A tryptophan flanked by tyrosines and lysines marks the helical part of this site on the BolA-like protein of Selaginella moellendorffii, and a glutamate-rich loop runs alongside. The binder is a 74-residue minibinder that meets the site with its second and third helices. All structures and effects on binding here are computed, not measured.

Target: MASWSPSSVRCSPLPPKRLRHPVASVMERKIREKLGADNVVVKDAYGDGEYLSISVVASVFQGKSKIDRQKMVYKAVWDEVKYQEHVIEQIRMETPEEASGLEQTHL

Starting binder: SIEELIKRIRELIKQLQKADDRREKRRLVKAIARIIKKIREEAEKEGSPDFEEIEDALFNVFFEANLLLQDDDQ

Predicted starting complex, target first:
């Protein structure tokens, strides 16, 4: 009696709290591909996959305003966001120079 | 209808512009995102020939809403 399939038995609310969705990896890949980014990290800000934190290091940000940088990143992920209810809680957009200089305790 | 949903997004954006509390801003942006998804689902279900124009409008709404959420991001 095969009334049970492997993928249909779930009501479990207990997946690991890592950002385990292909969504985060897809967003990182799309940002990397569309912007030529040197480093992209997408994190789950609260562990439930609804609020995301995005950090991008890309040389294309050189000479661009914060608004222009935001528009570039948001366009890159739009294909994923429009099917989901994700909110981008935080976004950091730096050039490689900005990212490296800040790490050198040059402050 | 899609037009009614767009009007509701405009009201939410007005509320978002007045919001001072970050939790309220997050709730408003989430509500907008939910409506964006609903508009997209309705447009696909109807097979709208204006789908690309609808997508452009939805992106602009998405960008504006998230820009307002990030406005006190320093």
């Amino acid at each position: 009696m095969a009334s049970w399939s492997p993928s249909s038995v779930r009501c479990s609310p207990l997946p690991p709290k890592r950002l385990r969705h292909p969504v985060a990896s897809v967003m990182e890949r799309k940002i990397r591909e569309k912007l030529g980014a040197d480093n992209v990290v997408v994190k789950d800000a609260y562990g439930d996959g609804e609020y995301l934190s995005i950090s991008v290091v890309a040389s294309v940000f050189q000479g661009k305003s914060k608004i222009d940088r935001q528009k570039m990143v948001y366009k890159a992920v739009w294909d994923e966001v429009k099917y989901q209810e994700h909110v981008i809680e935080q976004i950091r957009m730096e050039t490689p120079e900005e990212a490296s200089g800040l790490e050198q305790t040059h402050l | 209808s899609i037009e009614e949903l767009i009007k509701r997004i405009r009201e939410l954006i007005k509320q978002l512009q007045k919001a001072d509390d970050r939790r309220e801003k997050r709730r408003l942006v989430k509500a907008i995102a939910r409506i964006i998804k609903k508009i997209r689902e309705e447009a696909e279900k109807e097979g709208s020939p204006d789908f690309e124009e609808i997508e452009d409008a939805l992106f602009n709404v998405f960008f504006e809403a998230n820009l307002l959420l990030q406005d006190d991001d320093q």

Each mutant is compared with the template, the best design up to that point.

## Mutant 1

R40I/F62H/L67V/Q70L changes both contact helices. Binder Arg40 hydrogen-bonds to target Tyr83 but sits near the like charge of Lys82. Binder Phe62 lies against target Tyr74, Trp78 and Val81, binder Leu67 grazes target Gln70, and the binder's own Gln70 bonds to the target's Ile88 and Glu89 backbone.

Predicted binding goes up, and this becomes the template. Ile40 packs against target Trp78, Lys82 and Tyr83, while His62 adds a hydrogen bond to target Tyr74. Val67 reaches target Ile67, and Leu70 covers target Ile88 through Ile91. Less repulsion and more nonpolar contact may both contribute.

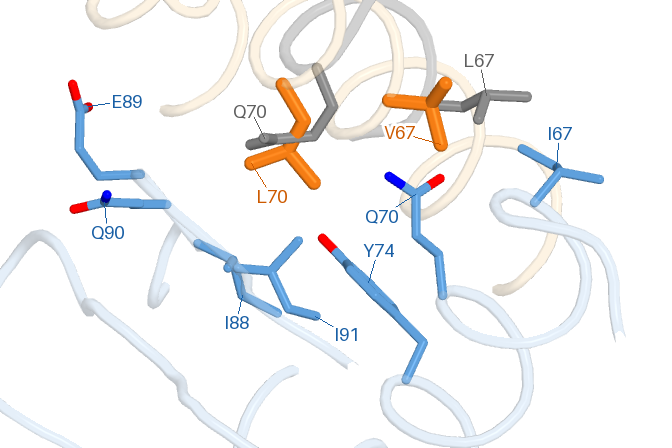
Q70L and L67V near target Ile67, Gln70 and Ile88 through Ile91, with old side chains gray, new ones orange and target residues blue. Dashes in these pictures mark polar contacts in a single prediction; the text follows the consensus of the predictions, so the two can differ.

## Mutant 2

In V29F/K30N/A33K/N66I, binder Val29, Lys30 and Ala33 face target Val87, Glu50 and Glu85, and binder Asn66 hydrogen-bonds to target Tyr74 and Ile88.

Predicted binding is impaired. Lys33 bonds to the target's loop backbone, but Phe29 only brushes target Val87, Asn30 loses its partners, and Ile66 keeps only target Tyr74. The losses presumably outweigh the gain.

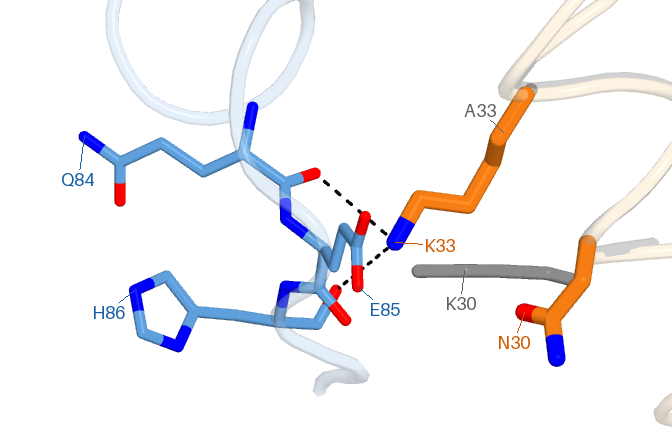
K30N and A33K near target Gln84, Glu85 and His86, with the old binder overlaid on the new pose.

## Mutant 3

R27L/E44I/N66F/L70I replaces binder Arg27, which skims target Tyr51, binder Glu44, bonded to target Tyr83, and binder Asn66 and Leu70, both beside target Ile88.

The replacements make predicted binding about the same, so the template stays. Phe66 spreads over target Gln70, Tyr74, Ile88 and Ile91, and Ile44 rests on target Tyr83. Ile70 pulls back and Leu27 makes no lasting contact, so the effects may cancel.

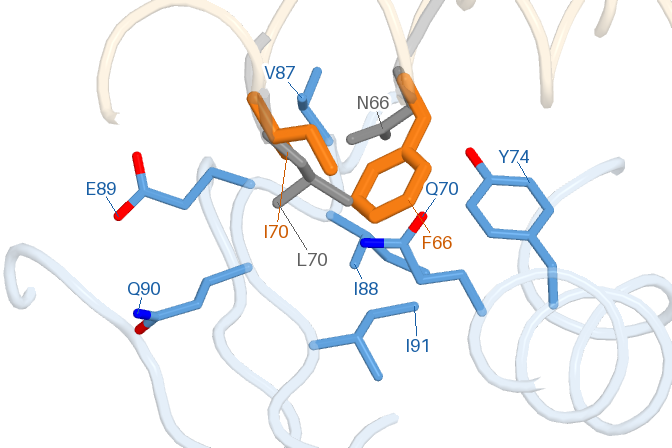
N66F and L70I near target Gln70, Tyr74, Ile88 and Ile91.

## Mutant 4

N66G removes the binder side chain that hydrogen-bonds to target Tyr74 and the Ile88 backbone.

With it we see tighter predicted binding, and Gly66 is carried forward. The glycine hardly reaches the target, but binder Leu58 now meets target Trp78 and binder Leu69 meets target Glu89. The helix may settle differently, making the asparagine's bonds dispensable.

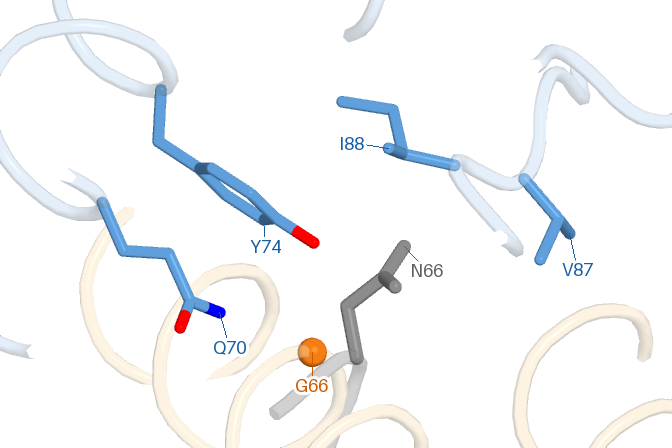
N66G near target Gln70, Tyr74, Val87 and Ile88.

## Mutant 5

E55Y/F63L alters helix 3. Binder Glu55 hydrogen-bonds to target Trp78 and pairs with Lys82, though close to the acidic Asp79. Binder Phe63 spans target Ile67, Gln70, Lys71 and Tyr74.

Computed binding goes down. Tyr55 makes only glancing contact, and Leu63 no longer reaches target Ile67. Either loss could be responsible.

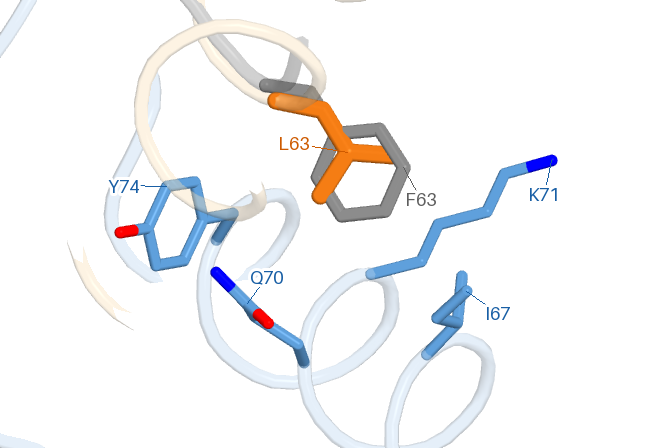
F63L near target Ile67, Gln70, Lys71 and Tyr74.

## Mutant 6

R22L/R26M/I40L/E55Y replaces the binder's two arginines at target Glu89, along with binder Ile40 and Glu55, which flank target Lys82.

Modelled binding is impaired. Leu40 keeps its predecessor's contacts, and Tyr55 hydrogen-bonds to target Asp79. Leu22 loses contact, however, and Met26 retains only target Tyr51. Giving up the salt bridges to target Glu89 and Lys82 is a plausible cost.

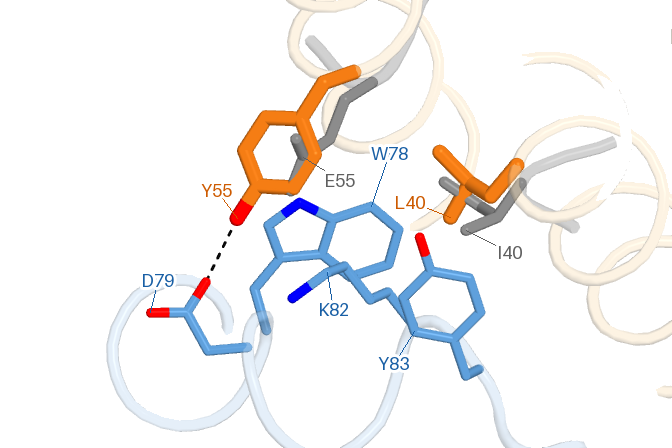
E55Y and I40L near target Trp78, Asp79, Lys82 and Tyr83.

## Mutant 7

In K30V/E44A/H62L/Q74R, binder Lys30 pairs with target Glu50, binder Glu44 bonds to target Tyr83, and binder His62 touches target Tyr74, Trp78 and Val81. Binder Gln74 has no regular partner.

The set makes predicted binding weaker. Val30 still packs but cannot form a salt bridge, Ala44 loses target Tyr83, and Leu62 loses target Tyr74. Arg74 just grazes target Lys66. The lost tyrosine contacts may matter.

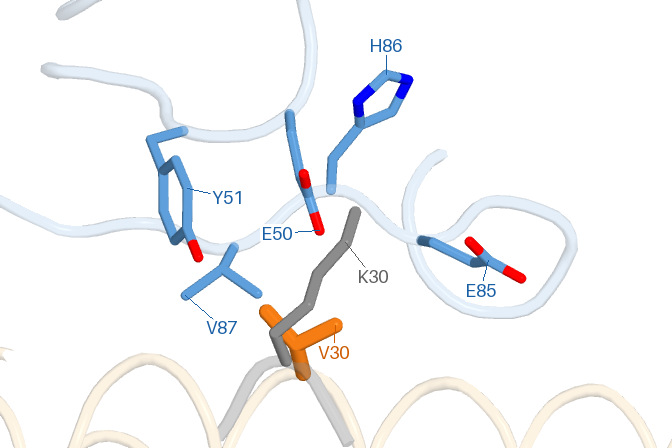
K30V near target Glu50, Tyr51, Glu85 and Val87.

## Mutant 8

R22A/R26M/L69P/D73M changes binder Arg22, Arg26, Leu69 and Asp73, all of which touch target Glu89, the last only faintly.

Here we see far looser predicted binding, and the complex is too uncertain for contacts to be read. Proline could distort helix 3, and removing both arginines probably leaves the target's acid unpaired.

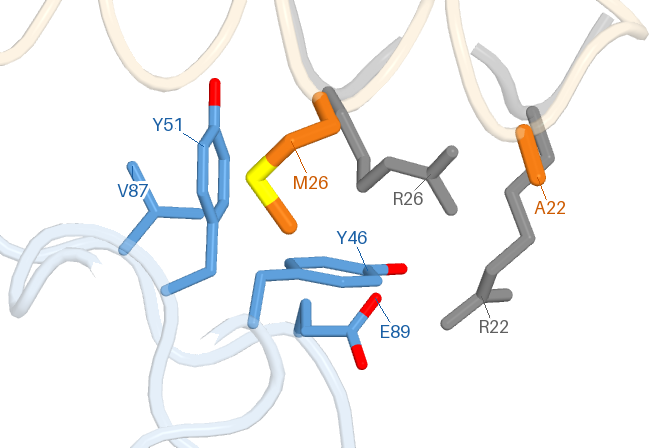
R26M and R22A overlaid on the earlier pose, near target Tyr46, Tyr51, Val87 and Glu89.

## Mutant 9

A33N/E55D replaces binder Ala33, against target Glu85, and binder Glu55, among target Trp78, Asp79 and Lys82.

Predicted binding goes up, and both replacements enter the template. Asn33 adds a hydrogen bond to the target's His86 backbone. The shorter Asp55 keeps the bonds to target Trp78 and Lys82 without crowding Asp79. Either change could explain the gain.

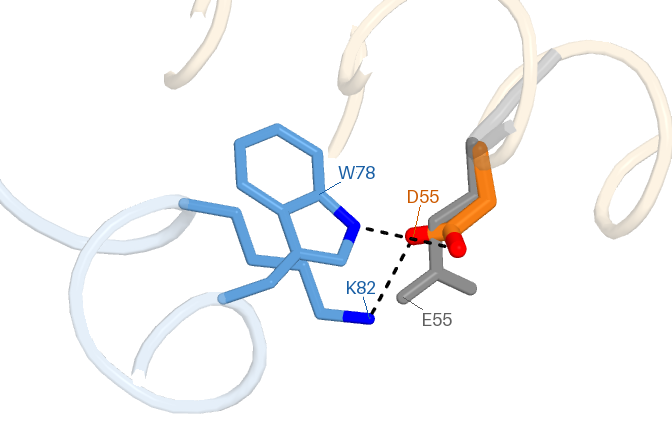
E55D near target Trp78 and Lys82, with the old binder overlaid on the new pose.

## Mutant 10

D21T/E52D/V61A/D72A changes binder Asp21 in a loop and Glu52, Val61 and Asp72 in helix 3, none in lasting contact with the target.

Computed binding is improved, and this is the new template. The new residues also stay clear of the target, so contacts do not explain the result.

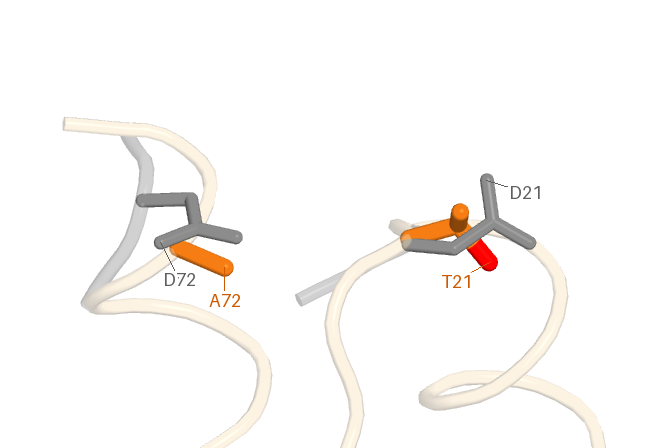
D72A and D21T, with no target residue close enough to draw.

## Mutant 11

In F59M/Q74V, binder Phe59 lies across target Lys71, Tyr74, Lys75 and Trp78, and binder Gln74 brushes target Lys66.

The pair makes predicted binding weaker. Val74 remains marginal, while Met59 keeps only target Lys75 and Trp78, and binder Phe63 slips off target Ile67. A flat ring probably covers this surface better than a flexible chain.

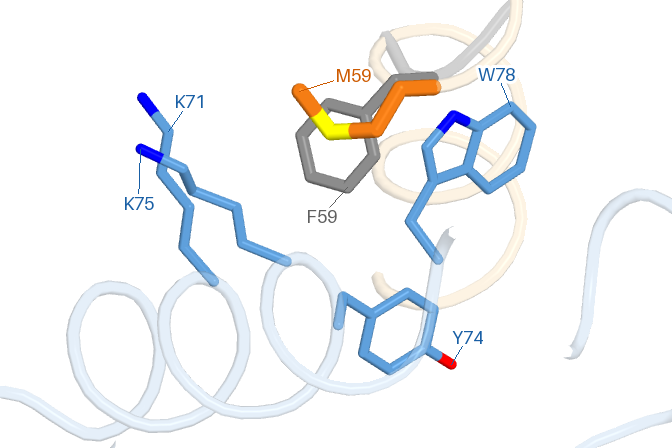
F59M near target Lys71, Tyr74, Lys75 and Trp78.

## Mutant 12

V29A/I40L/L58F/G66P replaces binder Val29 at target Val87, Ile40 at target Lys82 and Tyr83, Leu58 at target Trp78, and Gly66 near target Tyr74.

We see much looser modelled binding, with no reliable placement of the binder. Proline within helix 3 is a natural suspect, though it is not tested alone.

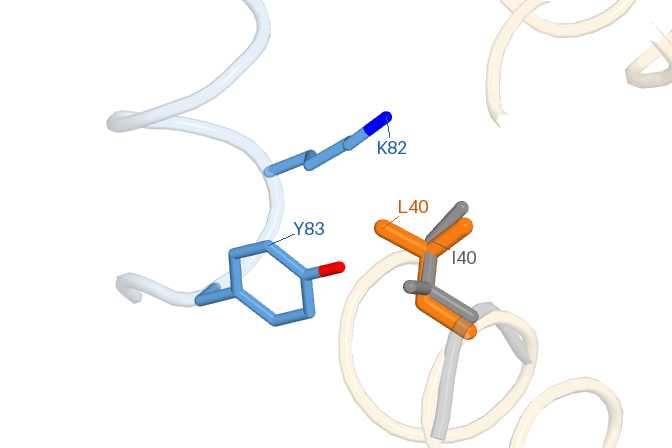
I40L overlaid on the earlier pose, near target Lys82 and Tyr83.

## Mutant 13

In N33M/I36V/I40A/Q74E, binder Asn33 bonds to target His86, Ile36 touches target Trp78, Ile40 touches target Lys82 and Tyr83, and Gln74 skims target Lys66.

Predicted binding goes down. Met33 trades the backbone bond for contact with target Val81, and Glu74 loses touch. Val36 and Ala40 keep their partners but, being smaller, may pack less fully.

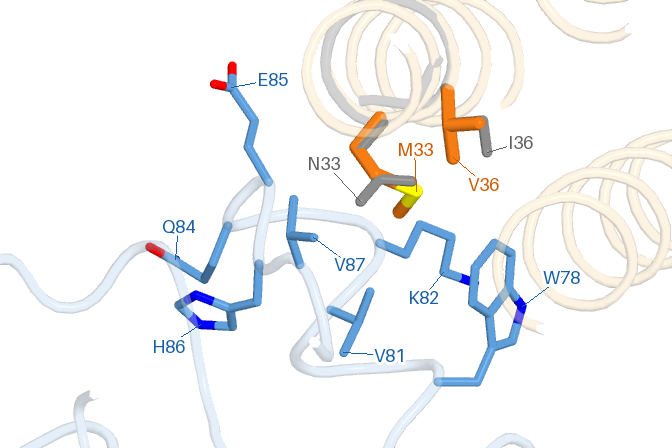
N33M and I36V near target Trp78, Val81, Glu85 and His86.

## Mutant 14

K30H replaces the binder lysine that pairs with target Glu50 and rests on Val87.

Predicted binding is essentially preserved, and the template is unchanged. His30 packs against target Glu85 and Val87, while binder Arg34 loses its salt bridge to target Glu85. Packing can apparently stand in for charge pairing here.

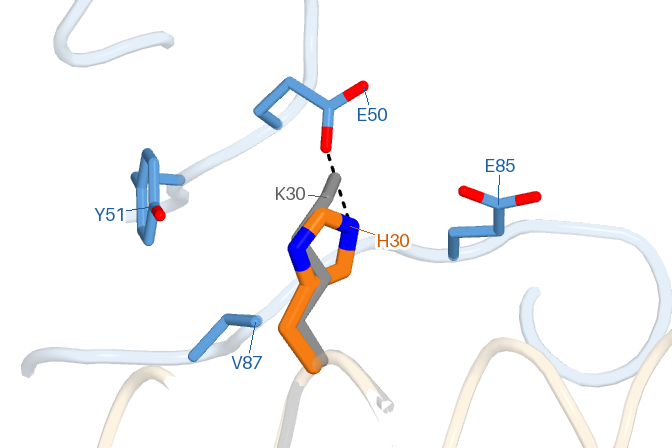
K30H near target Glu50, Tyr51, Glu85 and Val87.

## Mutant 15

G66M adds a side chain where the binder's glycine only grazes target Gln70 and Tyr74.

This makes computed binding far weaker. Met66 contacts target Tyr74 and Ile88, but binder His62 loses target Tyr74, suggesting that the methionine disturbs its neighbour's fit. Size alone is an incomplete explanation, since phenylalanine is tolerated in mutant 3, with other replacements and an earlier template.

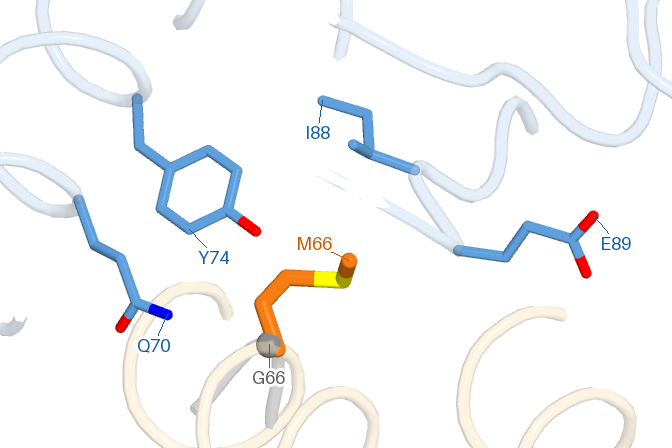
G66M near target Gln70, Tyr74, Ile88 and Glu89.

## Mutant 16

In R22Q/D55E/L58F/D71S, binder Arg22 pairs with target Glu89, binder Asp55 and Leu58 touch target Trp78, and binder Asp71 has no partner.

We see far looser predicted binding. Gln22 and Ser71 make no lasting contact, and Glu55 again approaches target Asp79. Phe58 scarcely meets target Trp78, and binder Ile36 loses it too. Poorer packing around the tryptophan may compound the electrostatic costs.

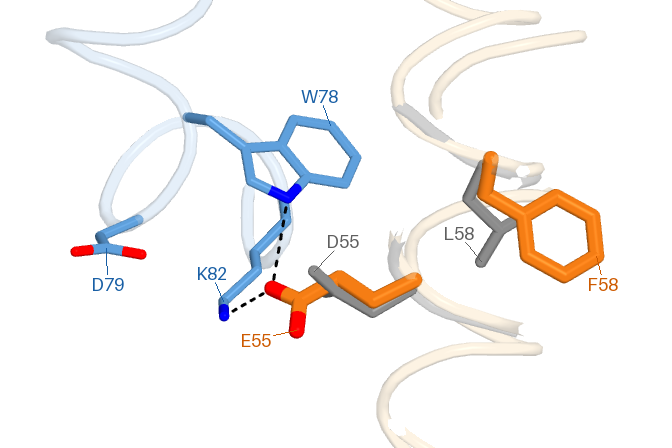
D55E and L58F near target Trp78, Asp79 and Lys82.

## Mutant 17

D55Q neutralizes the binder residue that hydrogen-bonds to target Trp78 and forms a salt bridge with Lys82.

Predicted binding stays about flat, and the template keeps Asp55. Gln55 retains only a hydrogen bond to target Lys82, so a negative charge seems optional here.

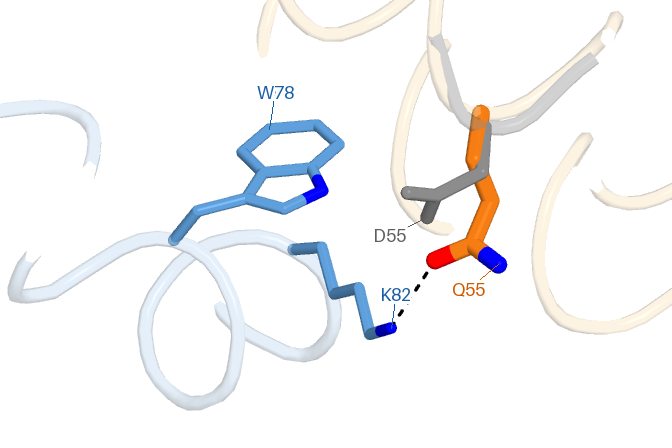
D55Q near target Trp78 and Lys82.

## Mutant 18

I36Y/D55N/H62N/D73L replaces binder Ile36, Asp55 and His62, all touching target Trp78, plus binder Asp73, at the fringe of target Glu89 and Gln90.

Modelled binding is greatly impaired. Asn55 bonds to target Trp78 and Lys82, and Leu73 rests on target Glu89. Tyr36, however, leaves the tryptophan, and Asn62 loses target Val81. Disruption of this nonpolar cluster is a likely cause.

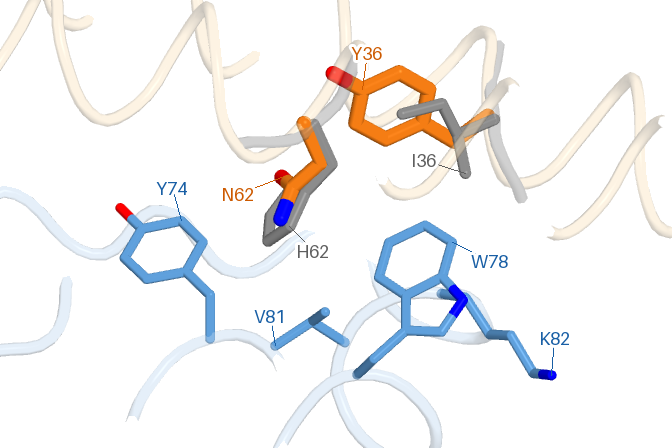
H62N and I36Y near target Tyr74, Trp78, Val81 and Lys82.

## Mutant 19

V29W/N33L/G66S/V67Y enlarges binder Val29 and Asn33, against target Val87, Glu85 and His86, and binder Gly66 and Val67, which skim target Gln70.

The set makes predicted binding much weaker. Each new side chain finds a contact, but Leu33 lacks the bond to target His86, binder Arg26 loses its bond to target Tyr46, and binder Lys30 leaves target Val87. The added bulk may shift helix 2 along the loop.

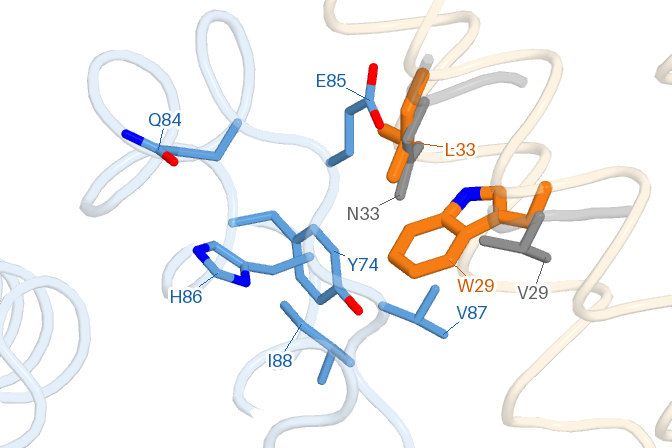
N33L and V29W near target Glu85, His86 and Val87.

## What the predictions favor

The best design is mutant 10, which also carries the replacements of mutants 1, 4 and 9. Its interface is confidently modelled, and its predicted binding is far better than the starting binder's.

Final binder: SIEELIKRIRELIKQLQKADTRREKRRLVKAINRIIKKIIEEAEKEGSPDFDEIDDALFNAHFEAGVLLLDADQ

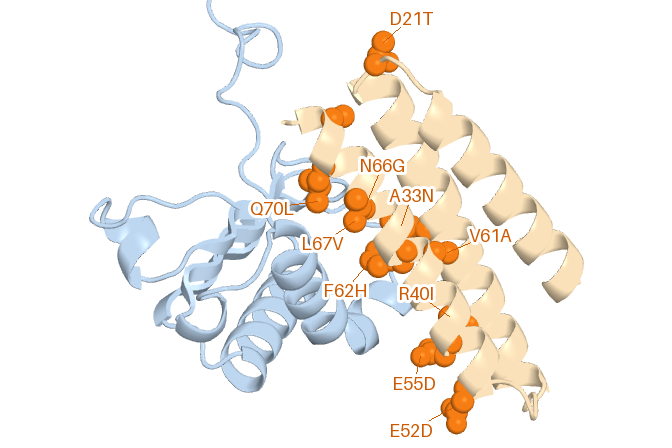
The final complex, with the target pale blue, the binder pale orange and side chains that differ from the start as orange spheres.

Most replacements come in groups, so many individual preferences remain inferences. On the target's helical face, the predictions favor close packing around Tyr74 and Trp78, supplied by binder phenylalanines at 59 and 63, histidine at 62, and aliphatic side chains at 36 and 58. Beside target Lys82 and Tyr83, they favor a nonpolar residue such as isoleucine at binder position 40, with Glu44 bonding to the tyrosine. Aspartate or glutamine suits binder position 55.

Along the target's acidic loop and neighbouring strands, they favor binder arginines at 22 and 26 for target Glu89, valine at 29 for target Val87, and lysine or histidine at 30. Binder Asn33 reaches the loop backbone, and Leu70 covers target Ile91. Glycine at binder position 66 is the best-supported single choice.

The changes to avoid are methionine at binder position 66 and, less certainly, proline within helix 3, large aromatics at 29, 36 or 58, and loss of the arginines facing target Glu89.